# Side-chain substitutions in a nanobody against YbaB

The target is the nucleoid-associated protein YbaB from Micromonospora.

Target sequence: MADRAARARTLSTQVQALTGSATSPDRSVQVTVDSSGLLIDLRLDERIRQHPSAQTARHIMDTTRAAHADLLKRLTEATTETLGDSDPTGRAVIDSYQRRLGAQESRPDVQR

Starting nanobody, numbered sequentially rather than by an antibody scheme: EVQLVESGGGLVQAGGSLRLSCVASGIDVRKNYLAWYRQPPGNERDWVATIVLDYKIYADSVKGRFTVSRDNAKNTLYLQMNSLEPEDTATYYCWDYDNFIWGQGTLVTVSS

The predicted pose of the binder on its target:
């Protein structure tokens, strides 16, 4: 019980420090988001000048979604490592972040 | 060596359904951050769907019609496509964000 409480406090600190990042498949866009999903870094390669601005905008949006998914992955890994796969508290934390970041929940027989 | 091999593409009538497969080697589809992209003729690759651990995220244009899933025993990622429209015509690619690797693609043609 006390050991679990200490791990939960450590997890809370870890989660607040997590970032998510992604690079677009053509490497023209790199995005970093903080633990709340706020964009904190955006890097564009000079090749974007060779493409219509609508294409670059689409790549930024797609890469931002990819960065959010990376954040969810890192959160899930940290929570599982600290609290275990079946811990109800850990699952609640993951579900909370999923809702805030717009990711679709995937479970057997669950509809969206 | 990481490899992704797509299959299941073909010609289908509008309103029809098709299931694409992406067989992975050198990675574990349970843990890897995987996505489907598509490239319509004469256009850039567009993001379709992402799966990361238990979470699935879809592009607005395919929500409710497409479902991503995986079979861990076969180490395979699936894209079930229902209610297909001519605008879904594209070469479909599996993408691994962790290893930065594309598959070779499988062509889907939806006729009116």
């Amino acid at each position: 019980m006390a050991d679990r409480a200490a791990r939960a406090r450590t997890l809370s600190t870890q989660v607040q420090a997590l970032t998510g990042s992604a690079t677009s498949p053509d490497r023209s866009v790199q995005v970093t988001v903080d633990s709340s999903g706020l964009l904190i870094d955006l890097r564009l390669d000079e090749r974007i000048r060779q493409h219509p601005s609508a294409q670059t905008a689409r790549h930024i949006m797609d890469t931002t979604r990819a960065a959010h998914a990376d954040l969810l992955k890192r959160l899930t890994e940290a929570t599982t490592e600290t609290l275990g796969d079946s811990d109800p508290t850990g699952r609640a934390v993951i579900d909370s972040y999923q809702r805030r970041l717009g990711a679709q929940e995937s479970r057997p027989d669950v509809q969206r | 060596e990481v490899q992704l091999v797509e299959s299941g593409g073909g010609l289908v009538q509008a309103g029809g359904s098709l299931r694409l497969s992406c067989v992975a080697s050198g990675i574990d589809v349970r843990k890897n951050y995987l996505a489907w992209y598509r490239q319509p003729p004469g256009n850039e690759r567009d993001w379709v769907a992402t799966i990361v651990l238990d979470y699935k995220i879809y592009a607005d244009s395919v929500k409710g019609r497409f479902t991503v899933s995986r079979d861990n025993a076969k180490n395979t990622l699936y894209l079930q496509m229902n209610s297909l429209e001519p605008e879904d015509t594209a070469t479909y690619y599996c993408w691994d964000y962790d290893n930065f690797i594309w598959g070779q693609g499988t062509l889907v043609t939806v006729s009116s």

All structures and outcomes here are computed, with binding predicted from a model's score for the interface rather than measured.

1. The starting nanobody is the first template, the design to which substitutions are applied. It has no reliable placement on YbaB, so its contacts are unknown. The first variant changes binder Tyr33 to Arg in CDR1, Val52 to Trp in CDR2 and Trp95 to Ala in CDR3. It scores below the template. Adding a positive charge and moving aromatic bulk between loops produces no defined interface.

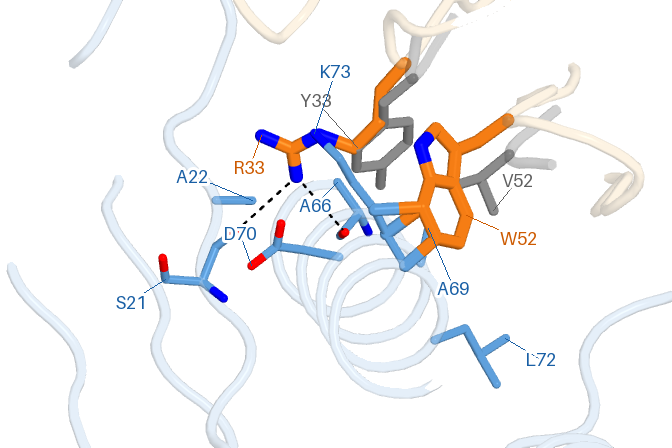
Tyr33 to Arg and Val52 to Trp, with old side chains in gray, new ones in orange, and target residues including Ala69, Asp70 and Leu72 in blue. Throughout, dashed lines are the polar contacts of just the one model drawn; the text goes by what most predictions agree on, which may be fewer bonds.

2. Binder Tyr58 to Ser in CDR2 and Phe100 to Leu in CDR3 replace two aromatic rings with smaller groups, one polar and one hydrophobic. The variant is inferior by the score, and its placement is too uncertain to show why.

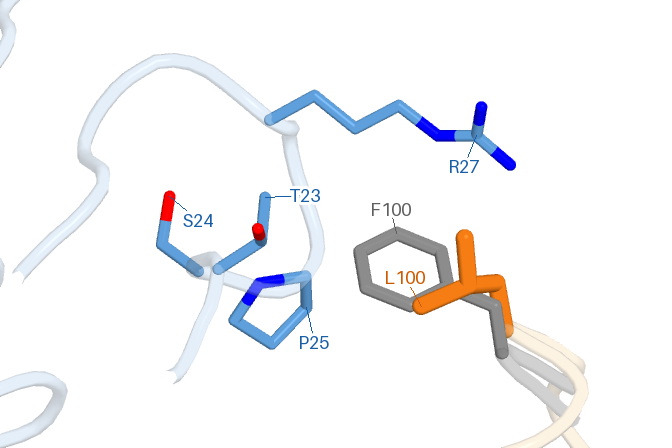
Phe100 to Leu, with target Thr23, Ser24, Pro25 and Arg27.

3. Tyr55 to Trp enlarges a ring in the binder's CDR2, while Phe100 to Arg puts a long, positively charged side chain in CDR3. Predicted binding is weaker. No trustworthy complex emerges, and the effects of the two substitutions cannot be separated.

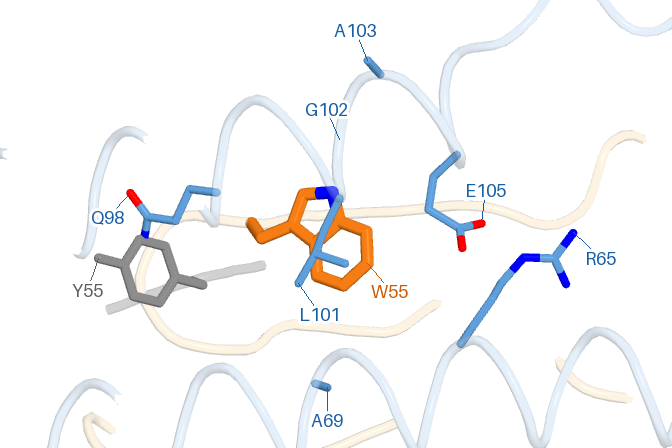
Tyr55 to Trp, with target residues including Ala69, Gln98 and Leu101.

4. This variant combines binder Tyr33 to Ile, Ile57 to Val and Phe100 to Glu, shrinking two side chains and introducing a negative charge. It scores below the template and offers no dependable contacts to interpret.

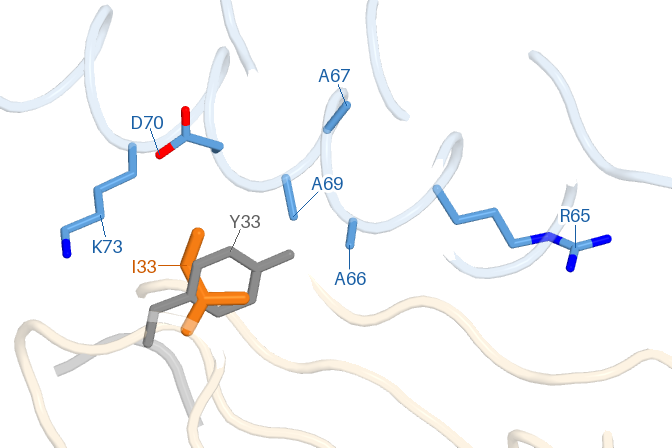
Tyr33 to Ile, with target residues including Ala66, Ala69 and Asp70.

5. Ile57 to Tyr and Phe100 to Trp add aromatic surface to two binder loops. The result is inferior by the score. Large rings can bury much surface where they find a matching site, but no such fit is evident here.

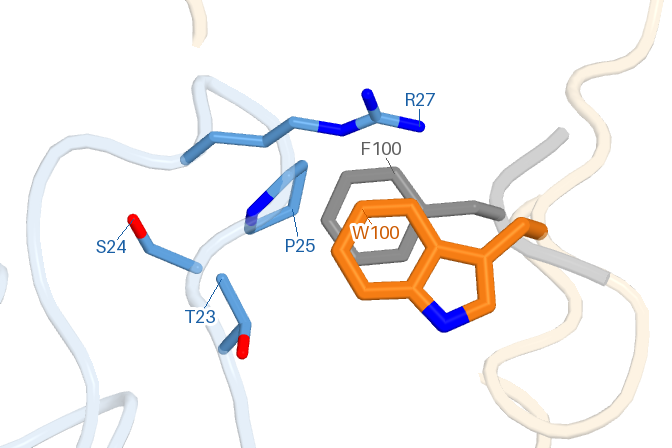
Phe100 to Trp, with target Thr23, Ser24, Pro25 and Arg27.

6. Binder Ile57 to Trp accompanies Tyr97 to Gly and Asp98 to Gly. The variant is predicted to bind more weakly, and its position remains unsettled. Consecutive glycines may make CDR3 more flexible and thus costlier to order against a target.

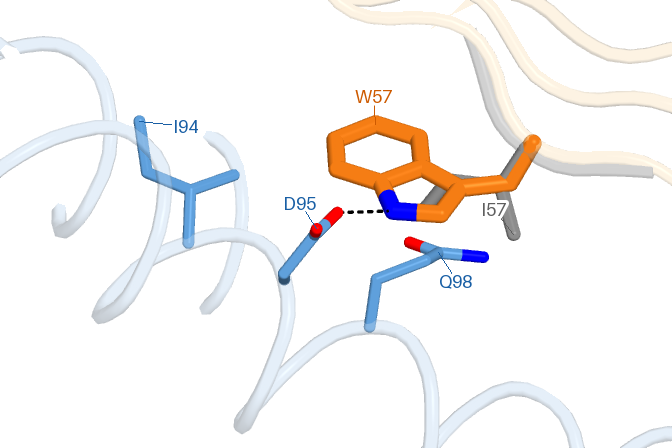
Ile57 to Trp, with the old binder laid onto the new pose and target Ile94, Asp95 and Gln98 drawn.

7. Tyr58 to His gives the binder a smaller, more polar ring, and Asp98 to Ser removes a negative charge. The pair scores below the template, without a reliable structure to suggest a cause.

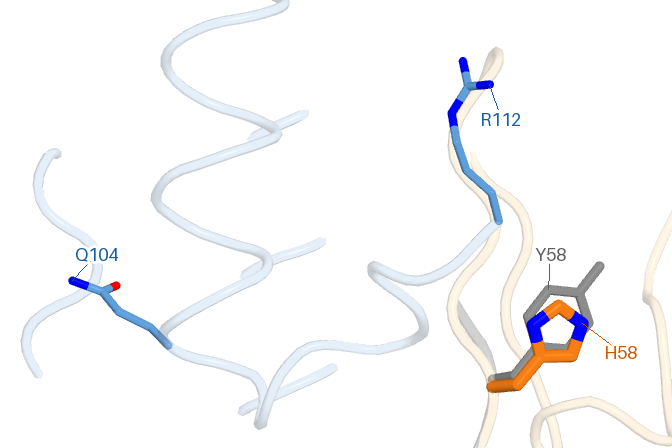
Tyr58 to His, with target Gln104 and Arg112.

8. Tyr33 to Trp adds bulk to the binder's CDR1, while Tyr55 to Ser removes a ring from CDR2. Binding is expected to be weaker. Where this variant would sit on YbaB is unclear.

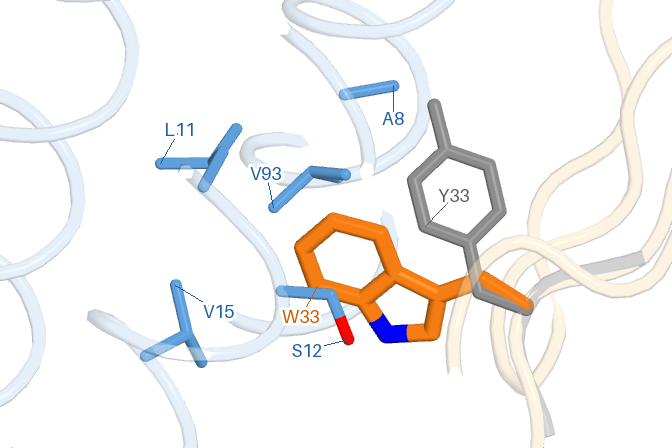
Tyr33 to Trp, with the old binder laid onto the new pose and target residues including Leu11, Val15 and Val93.

9. Binder Asp54 to Pro and Tyr58 to Arg constrain the CDR2 backbone and make the loop more positive, and Phe100 to Leu recurs in CDR3. This variant is inferior by the score, with no credible interface to explain the loss.

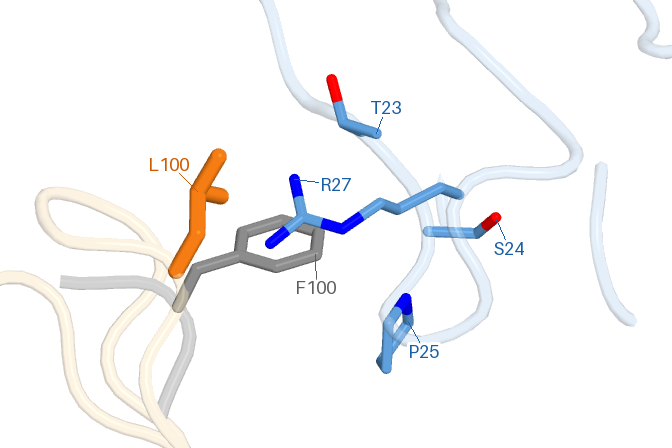
Phe100 to Leu, shown with target Thr23, Ser24, Pro25 and Arg27.

10. Val52 to Ile, Lys56 to Leu and Tyr97 to Phe each make the binder more hydrophobic. The variant scores below the template, which remains the starting sequence. Extra nonpolar character at these positions is not enough to settle the nanobody on one site.

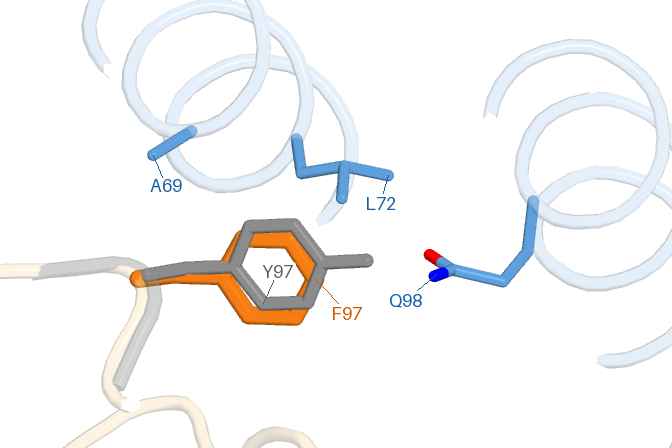
Tyr97 to Phe, with the old binder laid onto the new pose and target Ala69, Leu72 and Gln98 drawn.

11. Binder Tyr33 to Val and Phe100 to Arg replace two aromatic residues whose contacts are unknown. The variant scores far above the template and takes its place, carrying both substitutions forward. A defined complex now appears. Val33 rests against target Ala69 and Asp70 on a helix, and Arg100 hydrogen-bonds to target Thr23, despite lying near the positive charge of target Arg27. A compact valine plausibly lets the helix approach more closely than tyrosine allows, while arginine supplies hydrogen-bond donors that the phenylalanine ring lacks. Arg100 is also present in variant 3, alongside Tyr33 and Trp55, so its benefit may depend on a small residue at position 33.

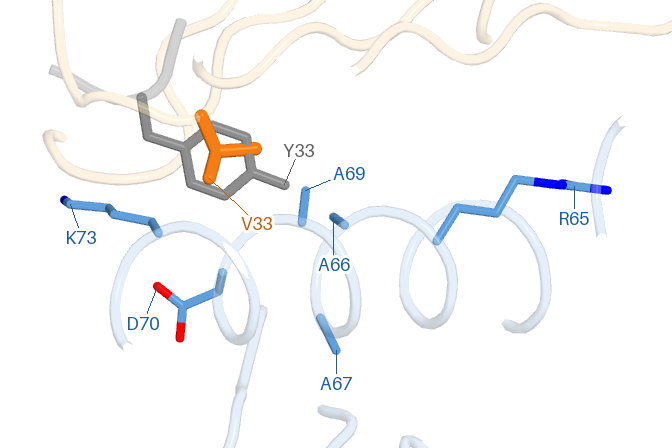
Tyr33 to Val, with target residues including Ala66, Ala69, Asp70 and Lys73.

12. Binder Val33 to Tyr is paired with Trp95 to Leu. In the template, the valine touches target Ala69 and Asp70, and the tryptophan lies against target Pro25. The variant is predicted to bind far more weakly, and the defined placement disappears. Tyrosine may crowd the helix, and leucine lacks the flat aromatic face that suits a proline ring. Either change could be responsible.

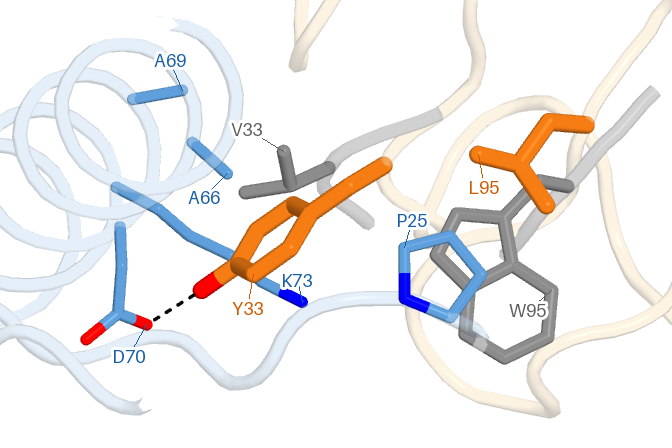
Val33 to Tyr and Trp95 to Leu, with target residues including Pro25, Ala69 and Asp70.

13. The binder substitutions are Arg30 to Ser, Leu53 to Gly and Arg100 to Phe. Arg30 has no consistent partner, whereas Leu53 contacts target Thr76 and Arg100 hydrogen-bonds to target Thr23. The variant is far inferior by the score and can no longer be placed reliably. Removing a hydrophobic contact and a hydrogen bond together is a likely cause. Val33, though retained, is not sufficient to hold the modelled complex.

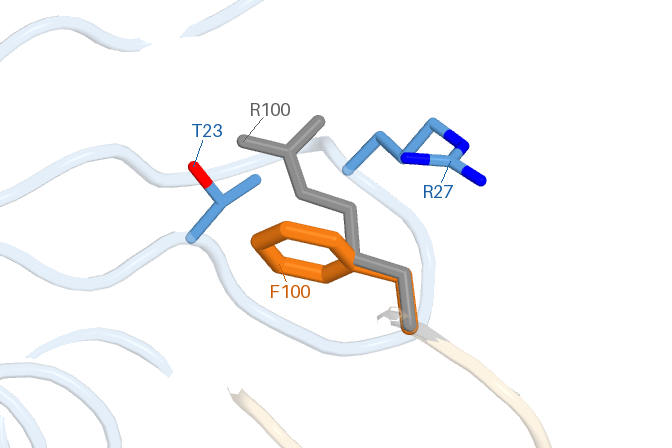
Arg100 to Phe, with the variant laid onto the earlier design's pose and target Thr23 and Arg27 drawn.

14. This variant changes binder Tyr55 to Trp, Ile57 to Thr and Asp98 to Glu. Tyr55 contacts target Leu72 and Leu101 and hydrogen-bonds to the latter's backbone, while Ile57 lies against target Arg65 and Glu105. Asp98 forms a salt bridge with target Lys73 but sits near the like charge of target Asp70. The variant is superior by the score and becomes the template, with all three substitutions. Trp55 spans target Ala69, Leu72, Gln98 and Leu101, and its hydrogen bond goes to the backbone of target Gln98. Thr57 keeps both of isoleucine's contacts and adds a hydrogen bond to target Glu105. Glu98 preserves the salt bridge without the close approach to target Asp70. Elsewhere in the binder, Val52 gains contact with target Leu72, Arg100 gains hydrogen bonds to the backbone of target Thr23 and Ser24, and Val33 loses contact with target Asp70. Broader packing, better polar pairing and less repulsion may all contribute, but none is tested alone.

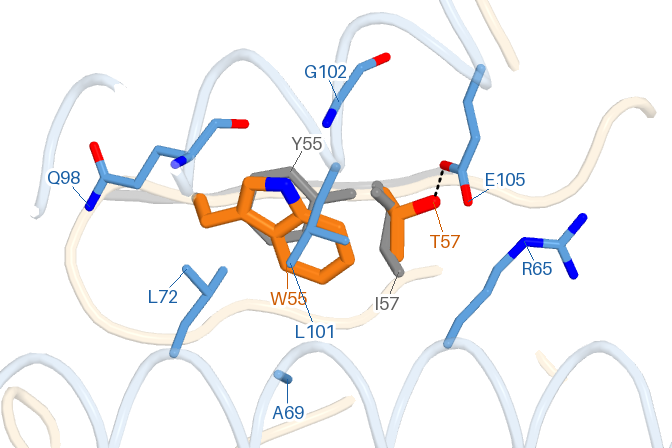
Tyr55 to Trp and Ile57 to Thr, with target residues including Arg65, Leu72, Gln98, Leu101 and Glu105.

15. Asn32 to Pro and Val33 to Leu alter neighbors in the binder's CDR1. Asn32 only grazes target Lys73, and Val33 sits against target Ala69. The variant scores far below the template. Pro32 makes no lasting contact, but Leu33 reaches target Ala66, Ala69 and Asp70, and binder Trp55 adds contact with target Glu105. These added contacts do not explain the decline. Proline may distort the loop, or leucine may be too large for a close fit against the helix.

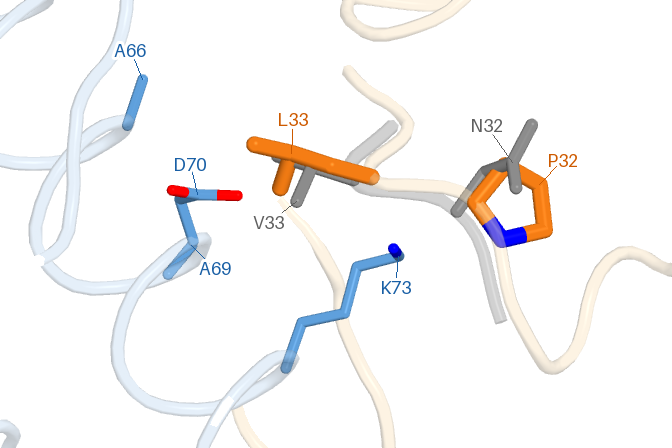
Val33 to Leu and Asn32 to Pro, with target Ala66, Ala69, Asp70 and Lys73.

16. Binder Leu53 to Ile, Thr57 to Ser and Arg100 to Lys each preserve chemical class. Leu53 touches target Leu72 and Thr76, and Thr57 contacts target Arg65 and Glu105. Arg100 lies against target Thr23 and Arg27 and hydrogen-bonds to the backbone of target Thr23, Ser24 and Pro25. The variant is predicted to bind more weakly. Ile53 retains only target Thr76, Ser57 hydrogen-bonds to both of threonine's partners but loses the packing, and Lys100 finds no stable partner. Shape appears to matter within a class. Lysine keeps the charge, for example, but probably cannot reproduce the several bonds of arginine's broad guanidinium group.

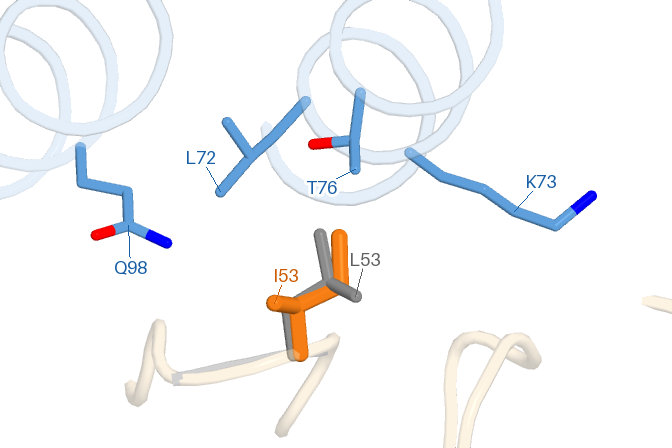
Leu53 to Ile, with target Leu72, Lys73, Thr76 and Gln98.

17. Binder Lys31 to Leu and Glu98 to Tyr replace two charged residues. Lys31 brushes target Lys73, with which Glu98 forms its salt bridge. The variant is far inferior by the score. The nanobody shifts, the Leu31 backbone hydrogen-bonds to target Lys73, and Tyr98 contacts target Ala69 and Asp70, hydrogen-bonding to the latter. The salt bridge is gone, binder Trp55 leaves target Leu101, and binder Thr57 loses its packing against target Arg65 and its bond to target Glu105. The new local contacts apparently fail to offset these losses across the interface.

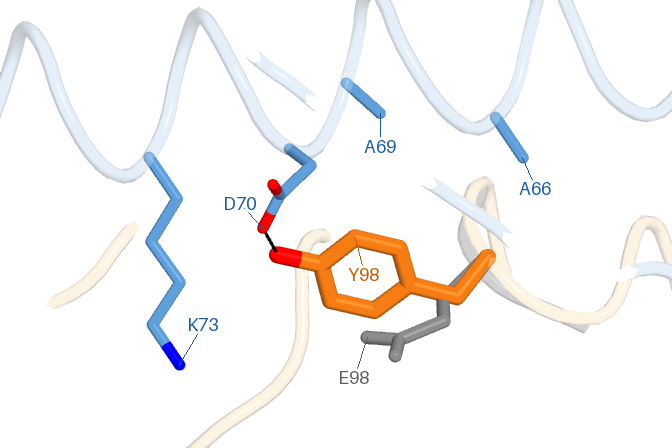
Glu98 to Tyr, with the old binder laid onto the new pose and target Ala66, Ala69, Asp70 and Lys73 drawn.

The best design overall is variant 14, which carries Tyr33 to Val, Tyr55 to Trp, Ile57 to Thr, Asp98 to Glu and Phe100 to Arg. It scores far above the starting nanobody, and its interface is predicted with confidence.

Final sequence: EVQLVESGGGLVQAGGSLRLSCVASGIDVRKNVLAWYRQPPGNERDWVATIVLDWKTYADSVKGRFTVSRDNAKNTLYLQMNSLEPEDTATYYCWDYENRIWGQGTLVTVSS

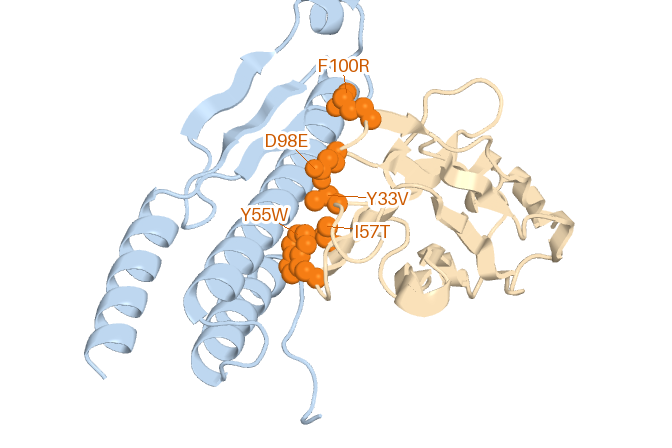
The whole final complex, with the target in pale blue, the binder in pale orange and the side chains that differ from the start as orange spheres.

Along the YbaB helices, the predictions favor hydrophobic side chains of fitting size: a small valine at binder position 33 against target Ala69, Val52 and Leu53 over target Ala69, Leu72 and Thr76, and a broad tryptophan at 55 reaching target Gln98 and Leu101. They also favor threonine at binder position 57, which both packs and hydrogen-bonds at target Glu105, and glutamate at 98 opposite target Lys73.

At the target's Thr23 to Pro25 segment, the preferred binder offers Arg100 to the backbone and the aromatic rings of Tyr37, Trp95 and Trp102 to the proline. Binder Tyr97 covers target Ala66, while framework Trp47 meets target Asp62 and Arg65, and framework Glu44 hydrogen-bonds to target Gln55.

The predictions disfavor variants that enlarge binder position 33, put proline at 32, replace Leu53, Trp95 or Arg100, or give up the salt bridge at 98, even when new contacts appear. Because every variant changes several residues, these preferences are best supported as a combination.